Designing a minibinder against a putative transcriptional regulator from Treponema

The surface that the binder covered on its target, a putative transcriptional regulator from Treponema, was largely hydrophobic. It comprised one face of a long helix near the C-terminus and a smaller patch from the middle of the chain.

Target sequence: MTGEEVRQTLAKNIKKLRAQKGFSQAQLAEEADISLPFMSSIEQSSKWPYPDTLAQIATALEVDVSDLFSTGENDAKHHQQTIEIIKALVENQKKALDDFGEKYLK

Starting binder: SRRRRREEREIREALRLIRLIARALREQGFPEEVVSEAVTIGRNYVLLAGAEAYPDIARFYRRVRRRAR

Structure prediction before any mutation:
Amino acid sequence: MTGEEVRQTLAKNIKKLRAQKGFSQAQLAEEADISLPFMSSIEQSSKWPYPDTLAQIATALEVDVSDLFSTGENDAKHHQQTIEIIKALVENQKKALDDFGEKYLK
Amino acid sequence: SRRRRREEREIREALRLIRLIARALREQGFPEEVVSEAVTIGRNYVLLAGAEAYPDIARFYRRVRRRAR
């Protein structure tokens, strides 16, 4: 899966989820606390959202970050794999905080 | 969407606490490489977990502050 395909998947899912919530592009940008031009660029696949923006968009749409990268609504196996990847990454960050504390903050 | 606005505020607060963590670590004399490590972990956690990261980030901040005494 190429970087372009990832950007296109994100843009496609955001458009779909936004439409399901009845949000205009401007309303989603406001709920996610990002500028409308930036929201438009993300939905056009022309920009990749930076570190905090994926979580902000997911929160505004009331979905998990994994739903932003789903590759097909009827493909439960791929959806579950995405969820498991995100869960593993979250657990890695929780452990990394604990490891930092043990190493430096006794 | 009051619940979503609360989660949004928690994300912003977690990111603010990460900046405070960085400041506190610098005040304790940690080199920038170590401070950057903590910031990267915290930001990645908020990216991946959203508002659910907030309690762990807040606990971590209190741990940093306790060490400073």

The 69-residue binder had three helices. Helix 2 ran along target residues L89 to Y104 and also reached P51 and L54, helix 3 covered target L97 to L105, and all three met at target F100. Every structure and binding outcome described here came from computation, not measurement.

Mutant 1. The starting binder received L to E at position 15, E to D at position 37 and G to A at position 50. L15 had grazed target D52, E37 had rested on target F100, and G50, in a loop, had no steady contact. The predicted effect on binding was strongly negative, and the mutations were discarded. No reliable complex emerged. The new charge in helix 1 or the loss of a flexible glycine may have disturbed the fold.

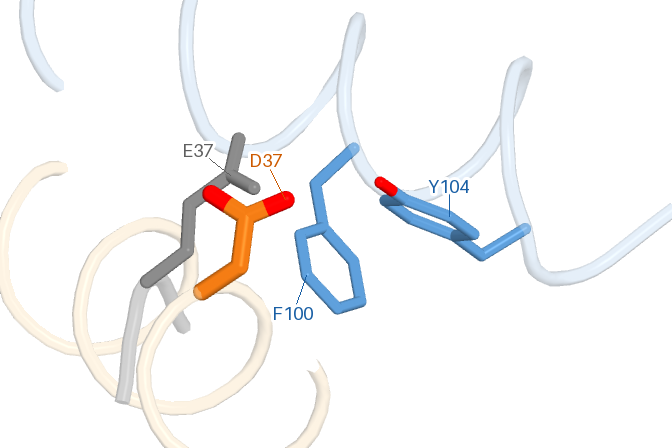
E to D at position 37 near target F100 and Y104, with the old side chain gray, the new one orange and the target's residues blue. Throughout, dashed lines are the polar contacts of just the one model drawn; a bond that most other predictions lack is treated as absent in the text.

Mutant 2. The mutations were N to Y at position 44, L to A at position 47 and R to H at position 67. N44 had touched target Q93, and L47 target P51 and L54; R67 had touched target L105 and hydrogen-bonded to the backbone of Y104. What they did, basically, was boost predicted binding, giving a new best design so far. Y44 lay against target W48, Y50, P51 and Q93, hydrogen-bonding to W48 and the P49 backbone. A47 just reached target V65, H67 met target L105 and K106, and binder R43 gained a salt bridge to target D52. The tyrosine's ring and hydroxyl plausibly helped, although its contribution was not isolated.

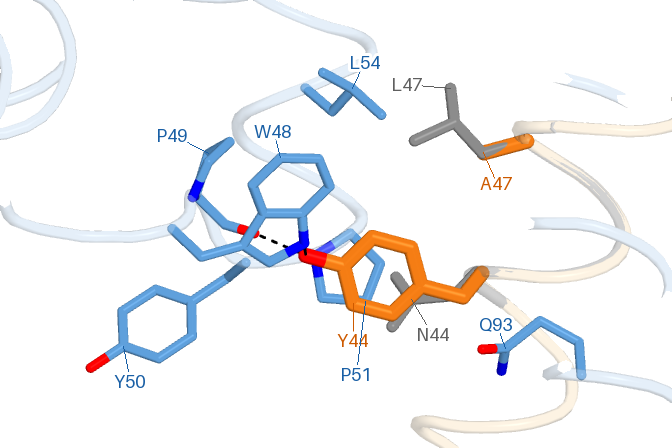
N to Y at position 44 and L to A at position 47, with target W48, Y50, P51, L54 and Q93.

Mutant 3. A to M at position 38 was paired with F to Y at position 60. Both old residues had contacted target F100, and F60 also target L97 and L105. Against the target, the pair made for a far worse binder in the prediction and was dropped. With no dependable pose, one can only infer that extra bulk or a buried hydroxyl suited this hydrophobic cluster poorly.

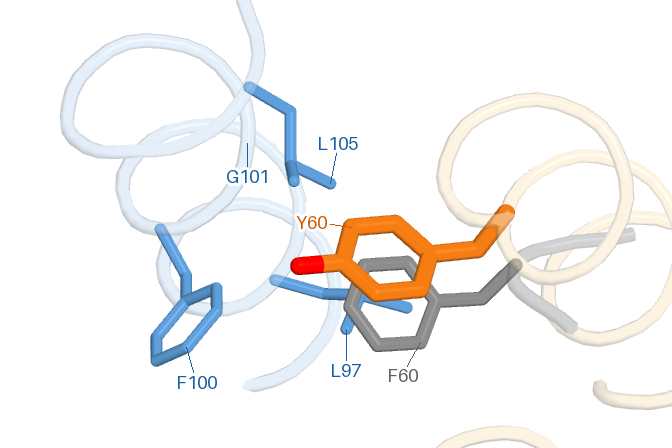
F to Y at position 60, with target L97, F100, G101 and L105.

Mutant 4. This mutant carried F to H at position 30, Y to S at position 44 and H to F at position 67. F30 had covered target Y104 and L105, Y44 the target's W48 loop, and H67 target L105 and K106. The binder's modelled hold on the target was much weaker, and none was kept. No convincing complex formed, perhaps because serine could not reach the loop and histidine offered a more polar surface than F30.

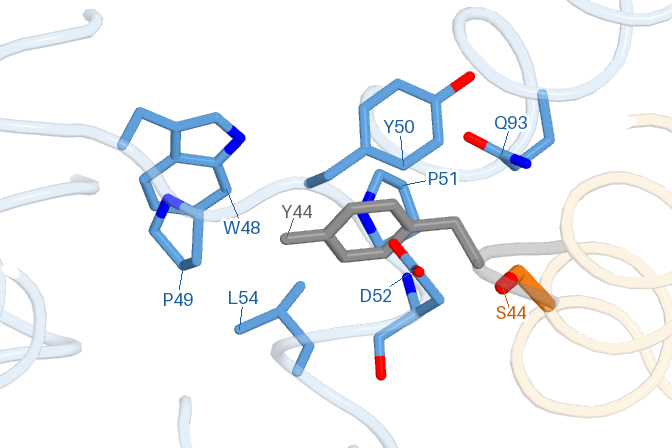
Y to S at position 44, with target W48, P49, Y50, P51 and Q93.

Mutant 5. I to M at position 41 came with I to M at position 57. I41 had lain against target A96 and L97, with a backbone hydrogen bond to Q93, while I57 had skimmed target L97. The computed effect was sharply negative, so both isoleucines stayed. The binder's placement became uncertain; flexible methionines may have packed less neatly than the branched residues they replaced.

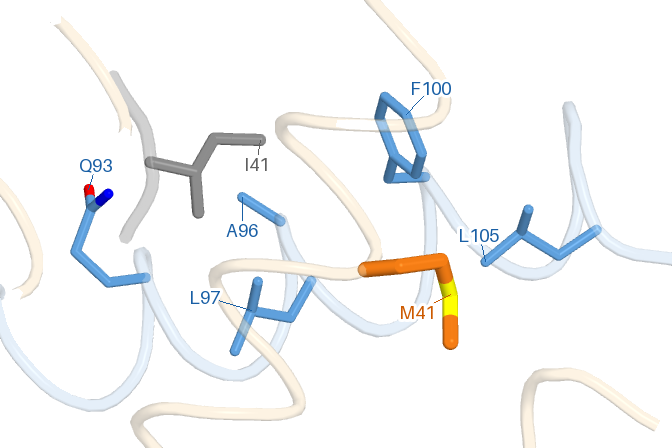
I to M at position 41, with target Q93, A96, L97 and F100.

Mutant 6. E to M at position 37 and A to V at position 38 altered two neighbours that both rested on target F100. What they did was greatly reduce predicted binding, and they were set aside. No trustworthy pose remained. As in mutant 3, position 38 had grown, suggesting little spare room beside the target's ring.

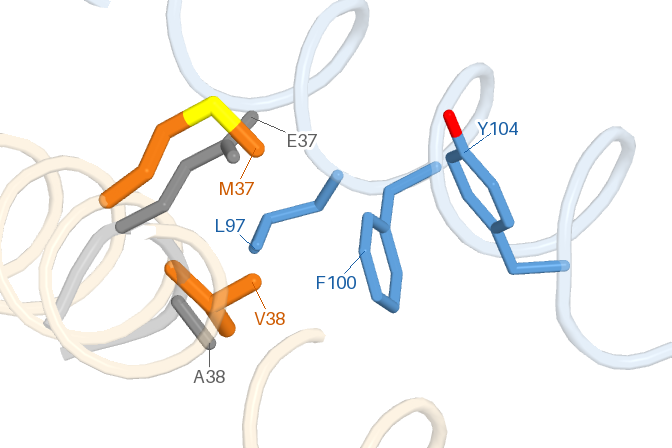
E to M at position 37 and A to V at position 38, with target L97, F100 and Y104.

Mutant 7. Next came Y to Q at position 44, Y to F at position 45 and F to N at position 60. Y44 had engaged the target's W48 loop, Y45 target V90, Q93, K94 and L97, and F60 the cluster around target F100. These made for a far worse predicted binder and were rejected. The model found no clear docking position, probably because two large rings had given way to polar amides.

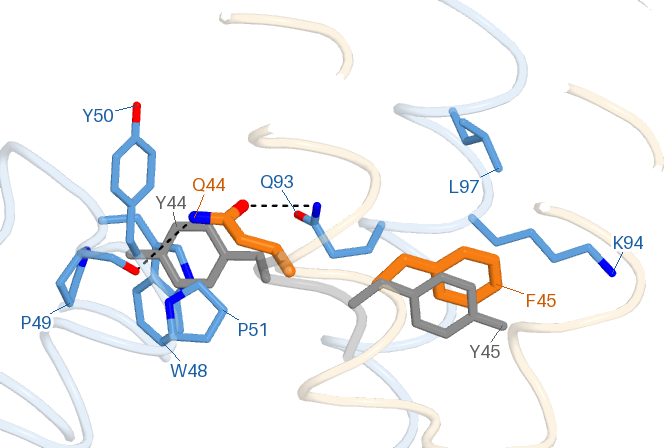
Y to Q at position 44 and Y to F at position 45, with target W48, P51, Q93, K94 and L97.

Mutant 8. I to N at position 41 and Y to E at position 44 replaced the side chains facing, respectively, target A96 and L97 and the target's W48 loop. In this mutant, the expected hold was much weaker, and the best design so far stood. No pose was credible. Polar groups are costly to bury, and the glutamate may also have repelled target D52.

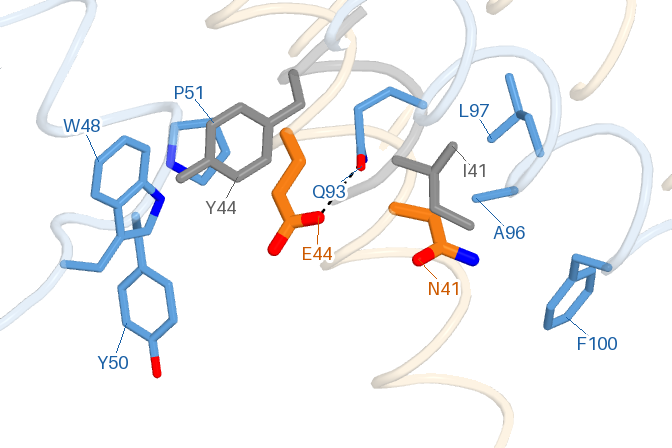
Y to E at position 44 and I to N at position 41, with target W48, Y50, P51, A96 and L97.

Mutant 9. A to V at position 47 enlarged a residue that had only brushed target V65. The effect on predicted binding was positive, and the mutation was carried forward. V47 nestled against target P51, A55 and V65. As the sole change, it earned the credit, most likely by filling a hydrophobic hollow that alanine had left partly empty.

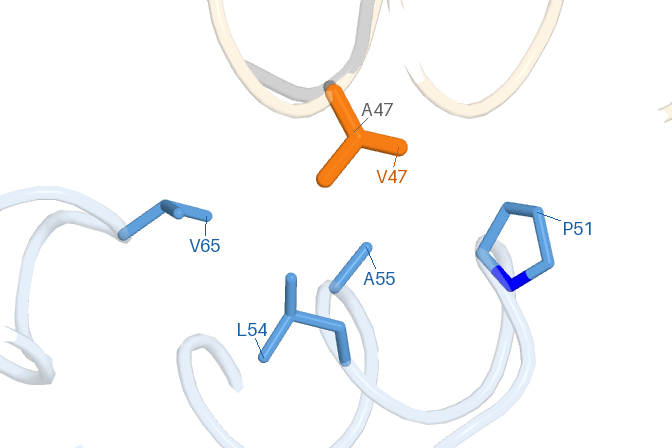
A to V at position 47, with target P51, L54, A55 and V65.

Mutant 10. T to V at position 40 accompanied F to W at position 60. T40 had touched target P51, and F60 target L97, F100 and L105. What the pair did was reduce computed binding, so neither was retained. V40 still met target P51, and W60 target L97 and F100, but both W60 and binder F30 lost target L105. The larger ring may have nudged that leucine away.

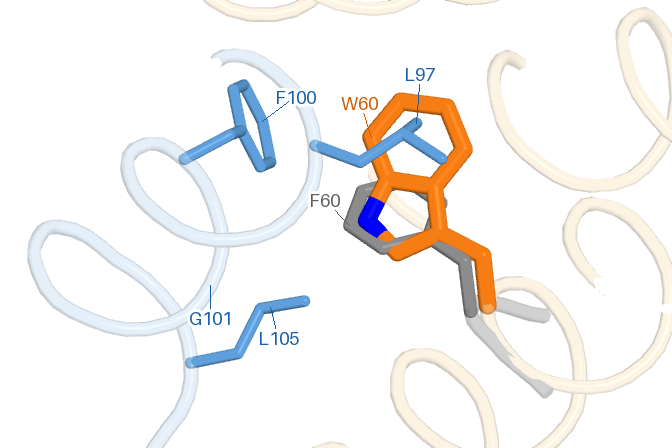
F to W at position 60, with target L97, F100, G101 and L105.

Mutant 11. L to Y at position 25 was combined with I to M at position 57. L25 had reached target F100 from helix 1, and I57 had lightly touched target L97. The combination made for a much poorer binder in the model and was abandoned. No reliable complex was found. Tyrosine may have crowded target F100, but the methionine, shared with mutant 5, could equally have been responsible.

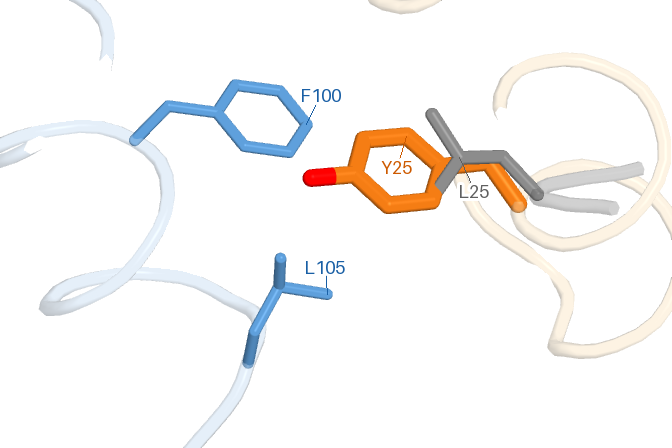
L to Y at position 25, with target F100 and L105.

Mutant 12. I to A at position 41 shortened the side chain lying on target A96 and L97. The binder's predicted hold was about the same, and the best design so far kept its isoleucine. A41 touched only target L97, while binder Y45 lost its contact with that residue. The contacts did not explain why these losses cost so little.

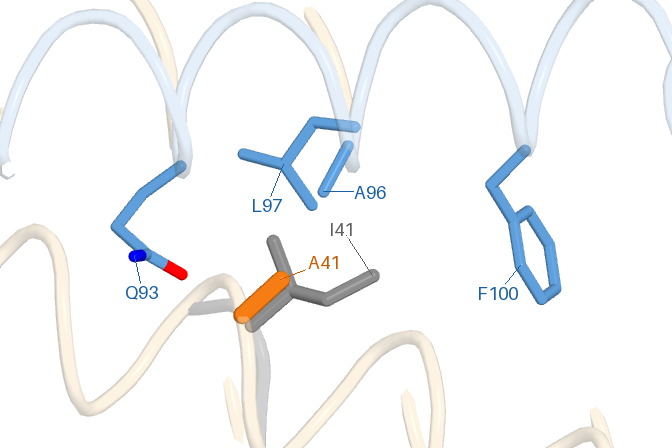
I to A at position 41, with target Q93, A96, L97 and F100.

Mutant 13. The mutations were Y to L at position 45 and R to Q at position 69. Y45 had spanned target V90, Q93, K94 and L97, whereas the binder's terminal R69 had no steady partner. The modelled effect on binding was positive, and both were adopted. L45 kept all those contacts except target K94, which now formed a salt bridge with binder D56; Q69 remained free. The smaller leucine may have made room for this ion pair, though neither mutation was tried alone.

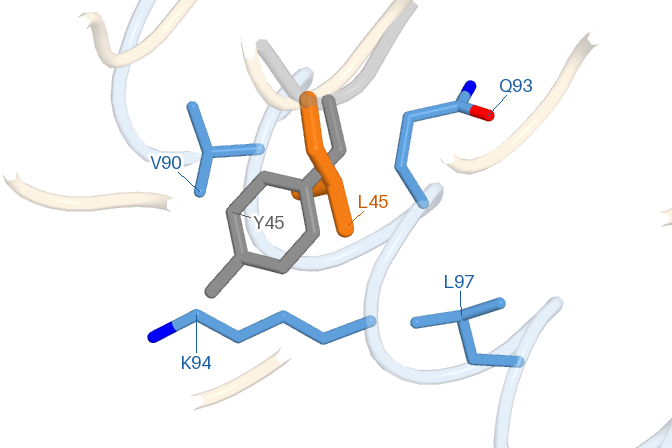
Y to L at position 45, with target V90, Q93, K94 and L97.

Mutant 14. This mutant combined A to E at position 38, F to W at position 60 and R to E at position 63. A38 and F60 had contacted target F100. R63 had formed a salt bridge with target E102 and hydrogen bonds to the target backbone at G101 and L105. What the trio did was cut predicted binding severely, and it was discarded. The pose was unresolved, but repulsion from target E102 and crowding around F100 were both plausible causes.

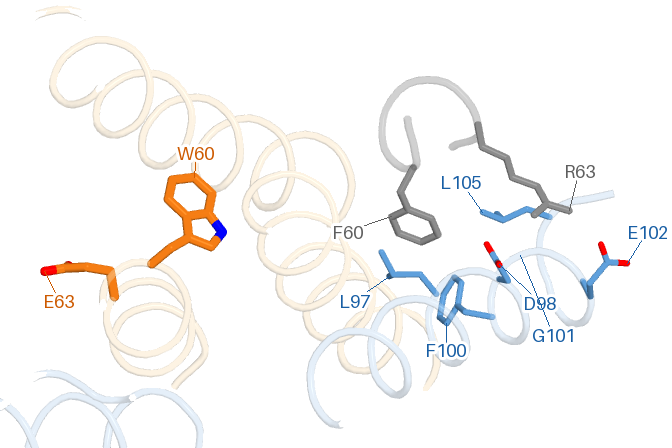
F to W at position 60 and R to E at position 63, with target F100, G101, E102 and L105.

Mutant 15. V to A at position 34 came with A to L at position 58. V34 had touched target F100 and Y104, and A58 had no lasting target contact. Against the target, they made for a better predicted binder, which became the best design so far. A34 touched only target F100, and L58 stayed off the interface, so the contacts gave no explanation. Alanine favors helices more than valine does, and leucine might have improved the binder's own packing.

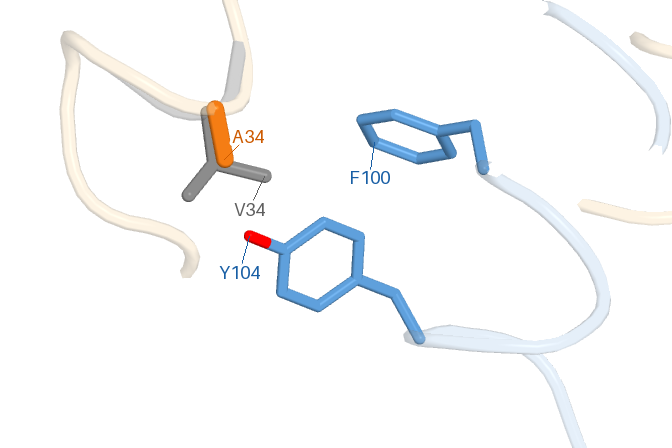
V to A at position 34, with target F100 and Y104.

Mutant 16. E to F at position 37 was paired with I to P at position 41. E37 had leaned on target F100, and I41 on target Q93, A96 and L97. In this mutant, the computed hold was far weaker, and neither change was kept. No dependable pose emerged. Since alanine had been tolerated at position 41, proline more likely harmed helix 2's backbone than its packing; the phenylalanine may also have contributed.

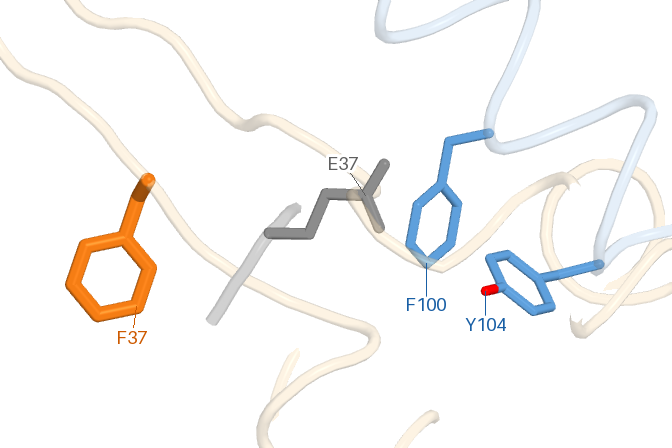
E to F at position 37, with target F100 and Y104.

Mutant 17. A to I at position 34 accompanied H to F at position 67. A34 had met target F100, while H67 had touched target L105 and hydrogen-bonded to the backbone of Y104. The predicted effect on binding was negative, and both were dropped. I34 reached target F100 and Y104, and F67 lay on target L105 and K106 without the hydrogen bond. Losing that bond, or returning a branched residue to position 34, could account for the decline.

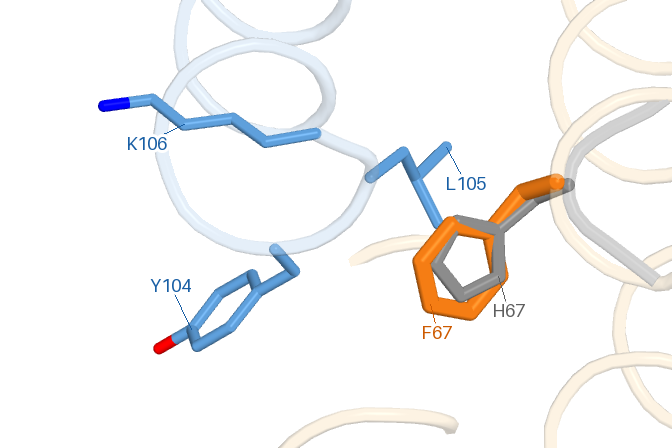
H to F at position 67, with target Y104, L105 and K106.

The best design overall was mutant 15, predicted with a confident interface to bind far better than the start. It had accumulated A34, Y44, L45, V47, L58, H67 and Q69.

Final sequence: SRRRRREEREIREALRLIRLIARALREQGFPEEAVSEAVTIGRYLVVLAGAEAYPDILRFYRRVRRHAQ

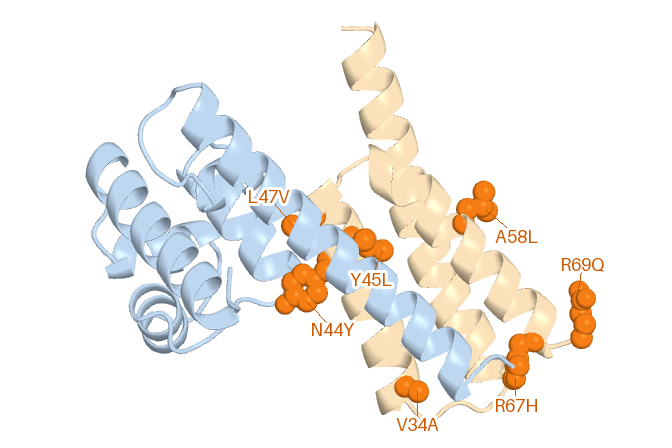
The final complex, with the target pale blue, the binder pale orange and the side chains that differ from the start as orange spheres.

The predictions favored a binder that fitted closely around target L97, F100 and L105, using hydrophobic L25, F30 and F60 alongside small A34 and A38. At the other patch, they favored a tyrosine at binder position 44 to pack and hydrogen-bond against the target's W48 loop, and a valine at 47 against target P51, A55 and V65. Between these regions, leucine suited binder position 45, and 41 accepted isoleucine or alanine. Around the edge, binder R43, D56 and R63 paired with target D52, K94 and E102, respectively, and binder H67 hydrogen-bonded to the target backbone.

The predictions disfavored mutants that enlarged binder position 38, replaced E37, Y44 or F60, reversed the charge at 63 or put proline in helix 2. These changes all came in combinations, so each warning is tentative. Added bulk helped at position 47, but every mutant that added it around target F100 was predicted to bind less well.